# Fitting a helical minibinder to the charged and nonpolar surface of TsaE

A surface that mixes exposed nonpolar side chains with charges of both signs poses a chemical problem: a binder must cover the greasy parts without stranding a charge away from water. This site on TsaE, the tRNA threonylcarbamoyladenosine biosynthesis protein from Lactobacillaceae, presented that problem to a 78-residue minibinder. All structures and binding effects were computed, not measured, and may be mistaken.

Target sequence: MIVNSESVETTQKLAKTLAQLVTPGTTILLHGDLGAGKTTFTQGFARALGIKRPVKSPTFTLVREYQTPEFMLYHLDVYRLGEEGGADDLGLAEYFNPESVSLVEWSEFIQPDLPSDVLNVTLTRTDTHDQIDQRKIEVTATGSHSQQILNQLEQTYGIDD

Starting binder: NELEEEIERFEEAIYKFSVDLIRYKRRARNSKSKELKAELKEASDDLEDFIDDGDEIDFEAAIEYMEKKLKKLEKLIQ

The two are predicted to dock like this:
Amino acid sequence: MIVNSESVETTQKLAKTLAQLVTPGTTILLHGDLGAGKTTFTQGFARALGIKRPVKSPTFTLVREYQTPEFMLYHLDVYRLGEEGGADDLGLAEYFNPESVSLVEWSEFIQPDLPSDVLNVTLTRTDTHDQIDQRKIEVTATGSHSQQILNQLEQTYGIDD
Amino acid sequence: NELEEEIERFEEAIYKFSVDLIRYKRRARNSKSKELKAELKEASDDLEDFIDDGDEIDFEAAIEYMEKKLKKLEKLIQ
């Protein structure tokens, strides 16, 4: 699934739609360079789950935990762990469990801890001089749980592209 | 640059506190100690407050607080 987003609002609308479709056991891997819109996406996703706390970049914390009415949301940023190491004694795989939802930034640094059933959300800058918020957003799935969520997302959003 | 160095020290302390709390939570997951679990919850709530309110916080006091909390957790988990 590919979405060409023209604005912050469109990026957050996609994030909101996905947030309404996820169920316990969902793992979302966020991909994109610095400034690609991962934080913008995360803010829309968390707000749609009823989280009122400020959503800030987790670069200086490894994991942030947010209680929703139905499940725990874990937001992981493992960039610093990739720089310094030390992932193997933290038990990070425990965050990817059947009762919670996880958002993971920089997941390439913890590849052995990741589940096989994941959603991949890739944000690529396509901005121009006059349209600074323009992004290409690609959503792919591996595994049956994530593929079912992707199919529902495509039914809700894909006809608007 | 002095403010930038102070911010970096605070951010370093936050990261180390976050990582150490993950380790303590894992070590304590089978503990029956209500005191240890209450301290872990308080430490986690304090970490979230430091992240949300960082520009209103005395960085040196927060660093000292986090260090003392980790010492208390180590004492309780033994």
């Amino acid at each position: 699934m590919i979405v060409n987003s023209e604005s912050v609002e469109t990026t957050q609308k996609l994030a909101k739609t996905l947030a309404q479709l996820v169920t316990p056991g969902t793992t979302i891997l966020l991909h994109g360079d610095l400034g690609a819109g991962k934080t913008t996406f995360t803010q829309g996703f968390a707000r749609a789950l009823g989280i009122k706390r400020p959503v800030k970049s987790p670069t200086f914390t490894l994991v942030r935990e947010y209680q929703t009415p139905e499940f725990m949301l874990y937001h992981l940023d493992v960039y610093r762990l990739g720089e310094e190491g030390g992932a193997d004694d933290l038990g990070l795989a425990e965050y990817f469990n059947p009762e919670s939802v996880s958002l993971v930034e920089w997941s390439e640094f913890i590849q052995p801890d990741l589940p096989s059933d994941v959603l991949n959300v890739t944000l690529t800058r396509t901005d121009t001089h006059d349209q600074i918020d323009q992004r290409k957003i690609e959503v792919t799935a591996t595994g049956s749980h994530s593929q079912q969520i992707l199919n529902q997302l495509e039914q809700t959003y894909g006809i608007d592209d | 640059n002095e403010l930038e160095e102070e911010i970096e020290r605070f951010e370093e302390a936050i990261y180390k506190f976050s990582v150490d709390l993950i380790r303590y939570k894992r070590r304590a997951r089978n503990s029956k100690s209500k005191e240890l679990k209450a301290e872990l919850k308080e430490a986690s709530d304090d970490l979230e407050d430091f992240i949300d309110d960082g520009d209103e916080i005395d960085f040196e006091a927060a660093i000292e607080y986090m260090e003392k909390k980790l010492k208390k957790l180590e004492k309780l988990i033994q």

The binder's first helix ran along TsaE Phe60, Leu62 and Leu90, while its second faced TsaE Arg53 and Arg64. Each mutant was made from, and compared with, the reference, meaning the best binder so far. Edits were carried forward only when a mutant became the reference.

## p.Glu12Lys and p.Glu48Arg

Binder Glu12 formed a salt bridge with TsaE Arg80, as binder Glu48 did with TsaE Arg53 and Arg64. With both charges reversed, the mutant ranked worse. It could not be placed reliably on the target, plausibly because of repulsion from those arginines.

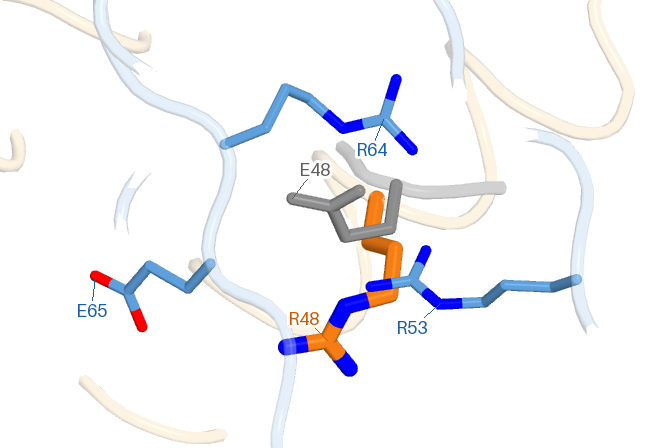
Close-up of p.Glu48Arg, with the old side chain gray, the new one orange, and target Arg53, Arg64 and Glu65 blue. In every panel, a dashed line is a polar contact in that particular model; only those that persist from model to model count as bonds in the text.

## p.Glu12Val, p.Ile14Val and p.Asp53Asn

Binder Glu12 paired with TsaE Arg80, binder Ile14 lay against TsaE Phe60, and binder Asp53 had no lasting partner. Predicted binding was essentially unchanged. The new Val14 still met TsaE Phe60, while Val12 only grazed the arginine, suggesting that this salt bridge was dispensable here.

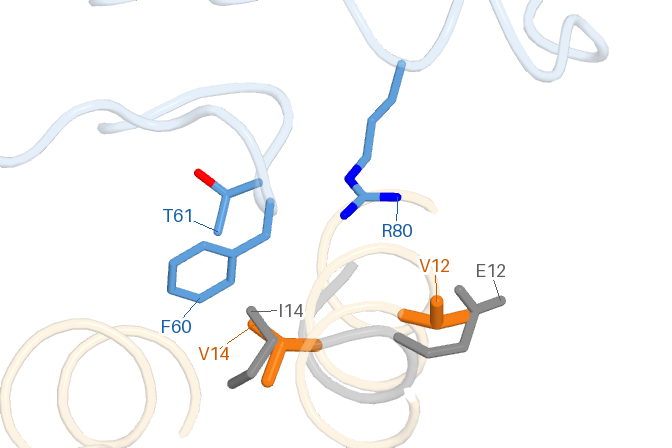
Edits p.Ile14Val and p.Glu12Val beside target Phe60, Thr61 and Arg80.

## p.Glu6Arg and p.Asp53Asn

Neither Glu6 nor Asp53 of the binder steadily touched the target. The mutant ranked about the same. Both replacements also stayed off the interface, which probably explained the indifference.

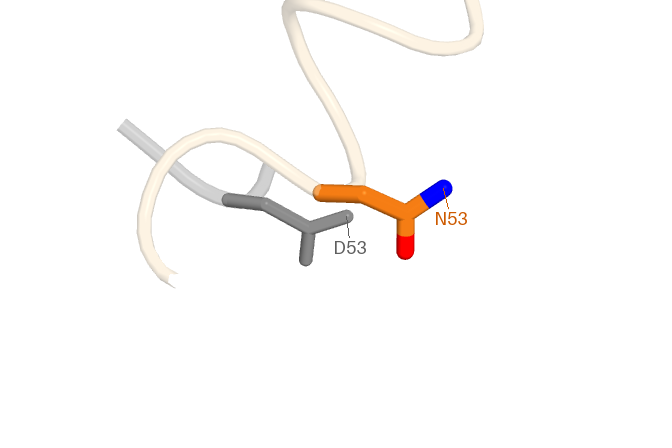
Edit p.Asp53Asn, with no target residue near enough to draw.

## p.Leu47Tyr and p.Asp52Tyr

On the binder's second helix, Leu47 brushed TsaE Thr61, and Asp52 bridged TsaE Arg53 and Arg64. The ranking hardly moved. The new Tyr47 rested on TsaE Thr61 and Tyr52 on TsaE Arg53 and Pro54, so added packing may have offset the lost salt bridges.

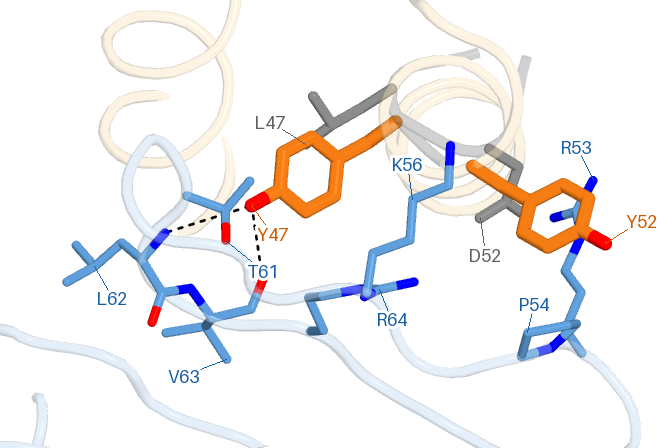
Edits p.Asp52Tyr and p.Leu47Tyr with target Arg53, Pro54, Thr61 and Arg64.

## p.Glu11Asp and p.Ser18Leu

On the binder's first helix, Glu11 leaned on TsaE Phe60 and Ser18 on TsaE Thr61. This mutant underperformed in silico. No dependable bound structure emerged, so contacts could not explain the loss.

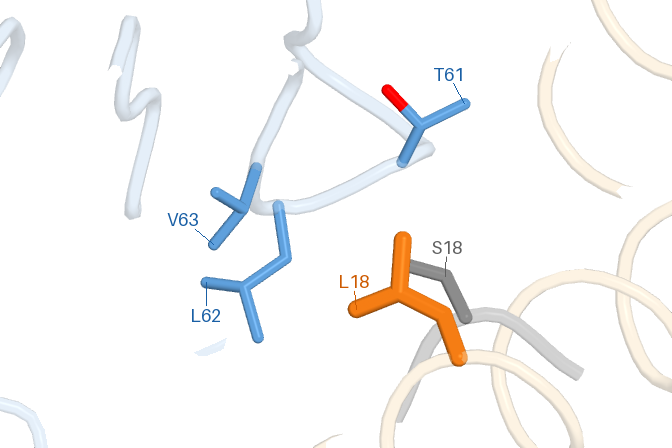
Edit p.Ser18Leu near target Thr61, Leu62 and Val63.

## p.Ile22Thr

Binder Ile22 sat against TsaE Leu62 and Leu90. Predicted binding held steady. Threonine kept both contacts and reached TsaE Tyr95, suggesting that this nonpolar patch tolerated a small, uncharged polar residue.

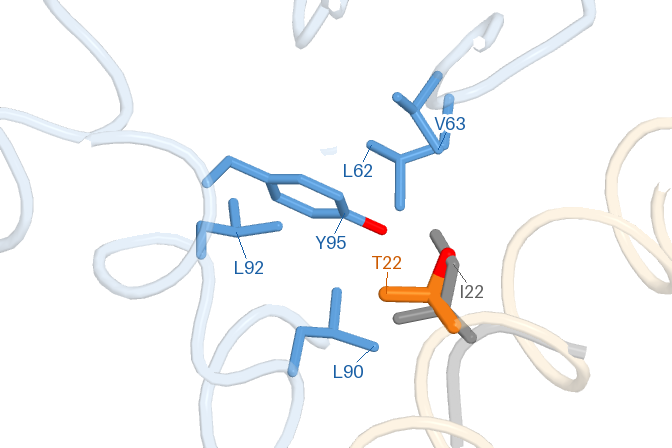
Edit p.Ile22Thr among target Leu62, Leu90 and Tyr95.

## p.Glu48Phe

Binder Glu48 was paired with TsaE Arg53 and Arg64. The mutant ranked better and became the reference. Phenylalanine lay against TsaE Thr61 and Arg64, while binder Asp49 took over the bridge to TsaE Arg53. Arginine offers a flat face and a hydrocarbon stem as well as a charge, which may have suited the ring.

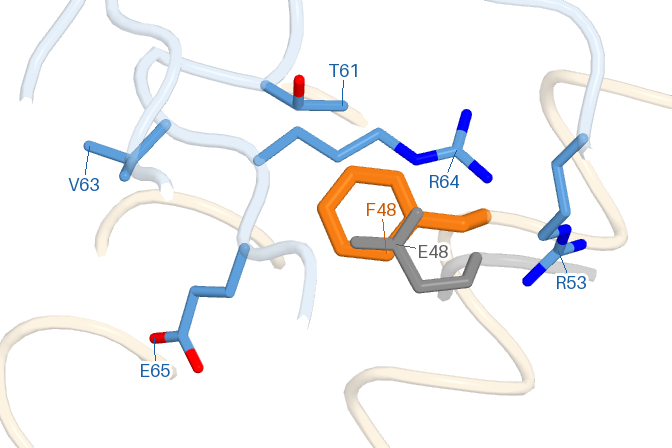
Edit p.Glu48Phe with target Arg53, Thr61 and Arg64.

## p.Ile22Lys

Binder Ile22 occupied the patch around TsaE Leu62 and Leu90. Predicted binding was sharply reduced, and the model found no convincing placement. Unlike threonine, lysine would bring a full charge among the leucines, probably at a high cost in lost hydration.

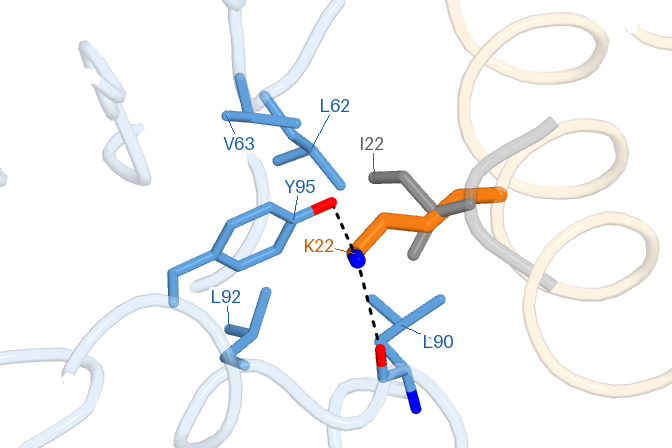
Edit p.Ile22Lys among target Leu62, Leu90 and Leu92.

## p.Ser18Gln, p.Arg26Val and p.Ser44Lys

In the binder, Ser18 touched TsaE Thr61, Arg26 bridged to TsaE Glu94, and Ser44 lacked a steady partner. The mutant outperformed the reference in silico and replaced it. The new Gln18 hydrogen-bonded to the backbone of TsaE Leu62 and Val63, Val26 met TsaE Leu90, and Lys44 paired with TsaE Glu65 in place of binder Lys25. Any of these could have contributed.

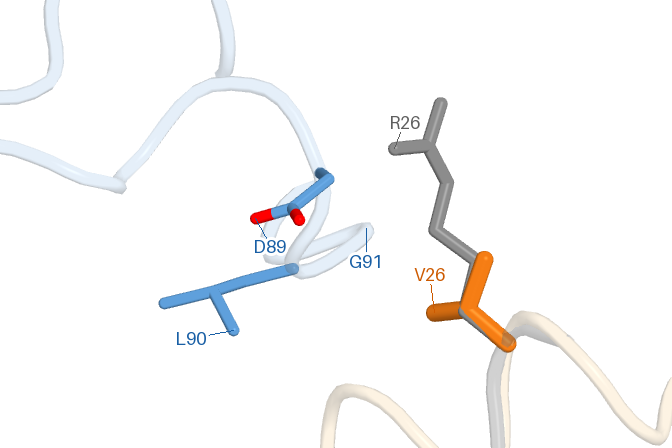
Edit p.Arg26Val near target Asp89, Leu90 and Gly91, with the old binder laid onto the new pose.

## p.Gln18Gly and p.Lys44Ser

Binder Gln18 held the target backbone, and binder Lys44 paired with TsaE Glu65. By the model, this mutant was less likely to bind. Glycine and serine made only glancing contact, suggesting that the hydrogen bonds, the salt bridge or both mattered. Glycine may also have loosened the helix.

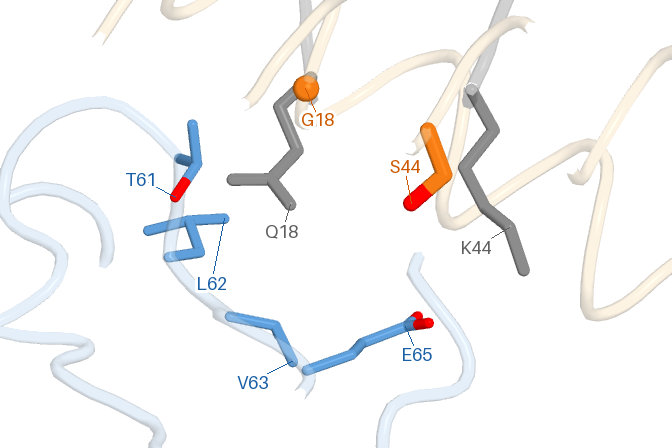
Edits p.Gln18Gly and p.Lys44Ser with target Thr61, Leu62, Val63 and Glu65.

## p.Ile14Ala and p.Ile22Leu

Binder Ile14 contacted TsaE Phe60, and binder Ile22 now rested only on TsaE Leu90. Predicted binding improved, and the mutant became the reference. Alanine lost steady contact, but leucine spanned TsaE Leu62, Leu90 and Tyr95. Its shape may have fitted better, although neither edit was tested alone.

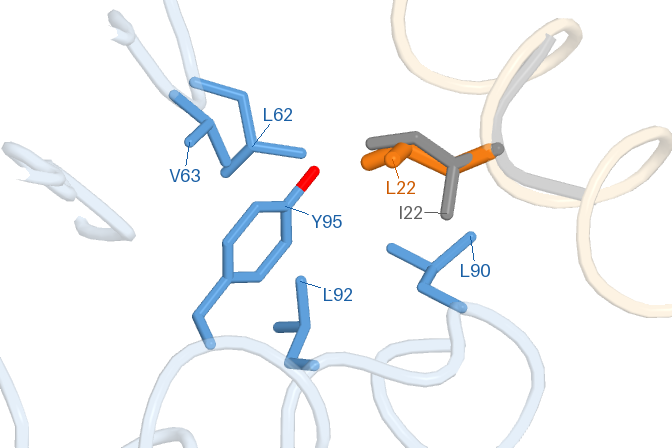
Edit p.Ile22Leu among target Leu62, Leu90 and Tyr95.

## p.Gln18Leu and p.Asp52Tyr

Binder Gln18 bonded to the target backbone, while binder Asp52 paired with TsaE Arg64. Together the edits were predicted to diminish binding. Leucine could not supply glutamine's hydrogen bonds, and tyrosine traded the salt bridge for a bond to the backbone of TsaE Glu65. Since this tyrosine had been tolerated earlier, leucine seemed the likelier cause.

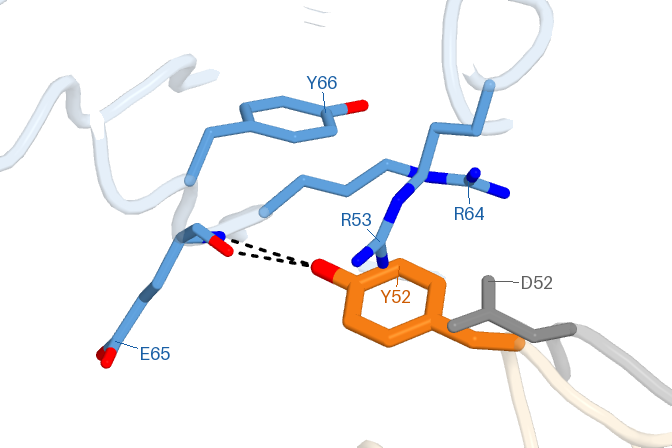
Edit p.Asp52Tyr near target Arg53, Arg64 and Glu65.

## p.Lys41Glu and p.Ile51Ala

Binder Lys41 made no steady contact, and binder Ile51 only skimmed TsaE Thr61 and Arg64. The mutant ranked better, becoming the reference. The new Glu41 stayed off the interface, but Ala51 met TsaE Phe60, as did binder Phe10 and Ala14. Trimming the side chain may have let the target's ring settle between the helices.

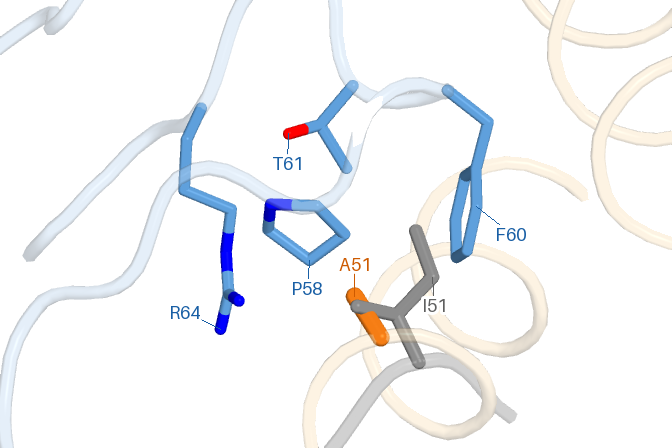
Edit p.Ile51Ala with target Phe60, Thr61 and Arg64.

## p.Arg23Leu, p.Ala51Gly and p.Asp52Thr

In the binder, Arg23 bridged to TsaE Asp89, Ala51 touched TsaE Phe60, and Asp52 paired with TsaE Arg53 and Arg64. The mutant ranked far worse. Leucine preserved packing without the salt bridge, while glycine and threonine lost steady contact. These losses probably added up.

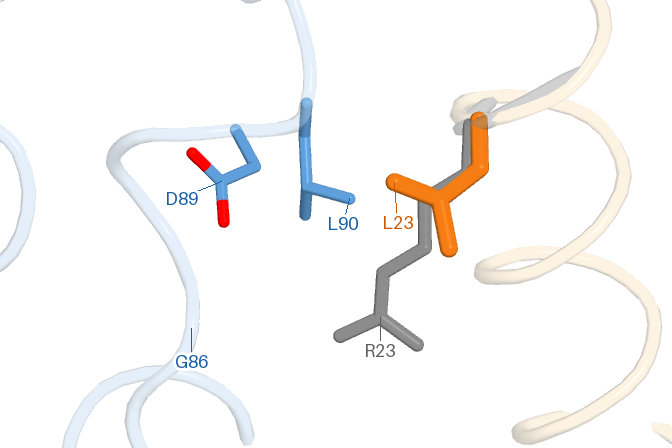
Edit p.Arg23Leu beside target Asp89 and Leu90.

## p.Ala14Leu, p.Tyr15Leu and p.Asp52Glu

Binder Ala14 and Tyr15 both met TsaE Phe60, and binder Asp52 bridged TsaE Arg53 and Arg64. Predicted binding fell steeply. Glutamate kept those bridges, but the new Leu14 scarcely reached the target's ring, and binder Leu15 and Phe10 were off it. Disrupted packing there was a likely cause, despite new polar contacts elsewhere.

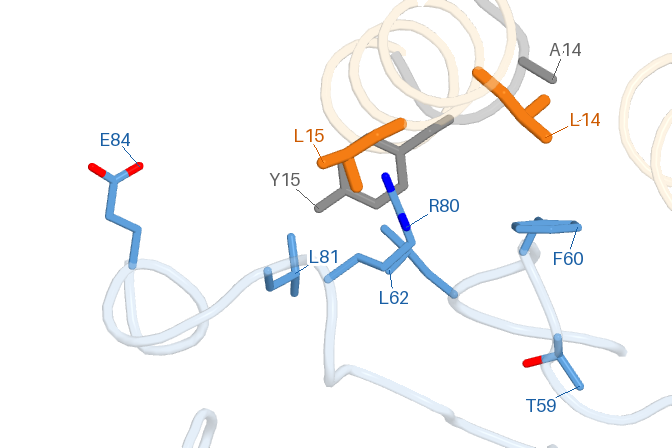
Edits p.Tyr15Leu and p.Ala14Leu with target Phe60, Leu62 and Arg80.

## p.Arg23Lys, p.Lys44Arg, p.Phe48Ser and p.Asp52Glu

Binder Arg23, Lys44 and Asp52 all formed salt bridges, while binder Phe48 covered TsaE Arg64 and Glu65. The mutant greatly underperformed in silico. The new Arg44 and Glu52 kept their bridges, but Lys23 lost the one to TsaE Asp89, and Ser48 had no steady partner. Losing the ring probably contributed, given its earlier benefit alone.

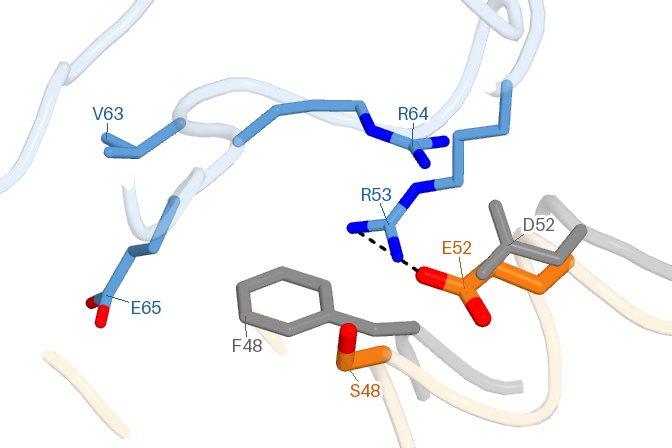
Edits p.Asp52Glu and p.Phe48Ser near target Arg53, Arg64 and Glu65.

## p.Val19Trp, p.Leu47Phe, p.Gly54Ala and p.Phe59Lys

In the binder, Val19 grazed TsaE Leu90, Leu47 touched TsaE Phe60, and Gly54 and Phe59 were off the interface. The edits were predicted to boost binding, and the mutant became the reference. The new Trp19 lay against TsaE Leu90, and Phe47 against TsaE Phe60 and Thr61. The rings may have buried more surface, while binder Ala54, though out of contact like Lys59, may have steadied its helix.

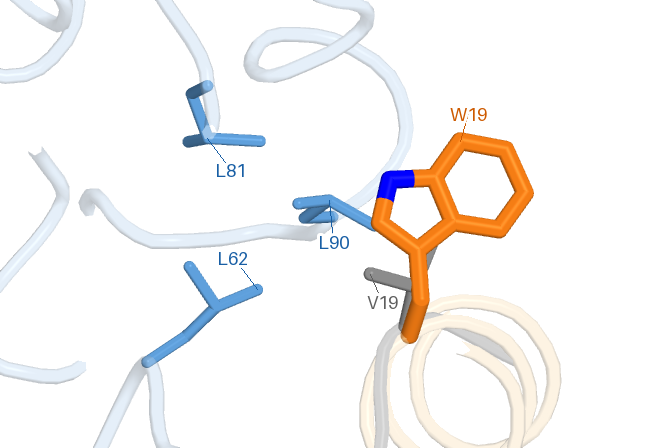
Edit p.Val19Trp beside target Leu62, Leu81 and Leu90.

## The resulting binder and what TsaE asks of it

That last mutant was the best overall. It ranked far better than the start, with a confidently predicted interface.

Final binder: NELEEEIERFEEAAYKFQWDLLRYKVRARNSKSKELKAELEEAKDDFFDFADDADEIDKEAAIEYMEKKLKKLEKLIQ

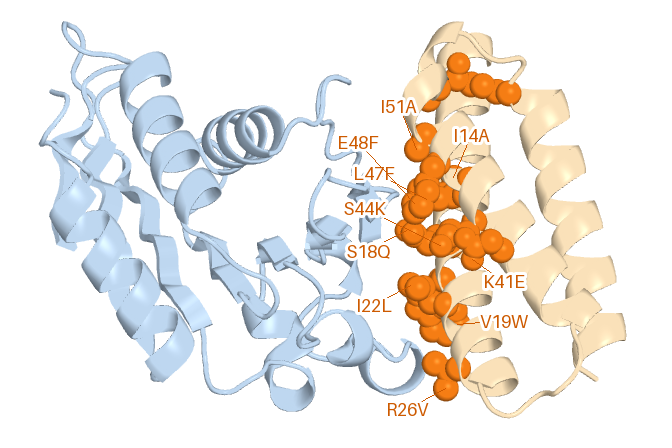
The final complex, with the target pale blue, the binder pale orange, and side chains that differ from the start as orange spheres.

The predictions favored surrounding TsaE Phe60 with a mix of large and small binder residues: aromatic Phe10, Tyr15 and Phe47 beside compact Ala14 and Ala51. Around TsaE Leu90, they favored nonpolar binder Trp19 and Leu22. Against TsaE Arg64, binder Phe48 outranked a salt-bridging glutamate, the only gain traced to a single edit.

The preferred designs also kept polar anchors: binder Gln18 on the backbone of TsaE Leu62 and Val63, binder Lys44 opposite TsaE Glu65, and binder Asp52 facing TsaE Arg53 and Arg64. Binder Arg23 remained against TsaE Asp89 and Leu90.

The predictions most clearly disfavored lysine at binder position 22. With less certainty, because the edits came in groups, they also argued against leucine or glycine at binder position 18, losing the rings at 15 or 48, glycine at 51, and positive charges facing the target's arginines.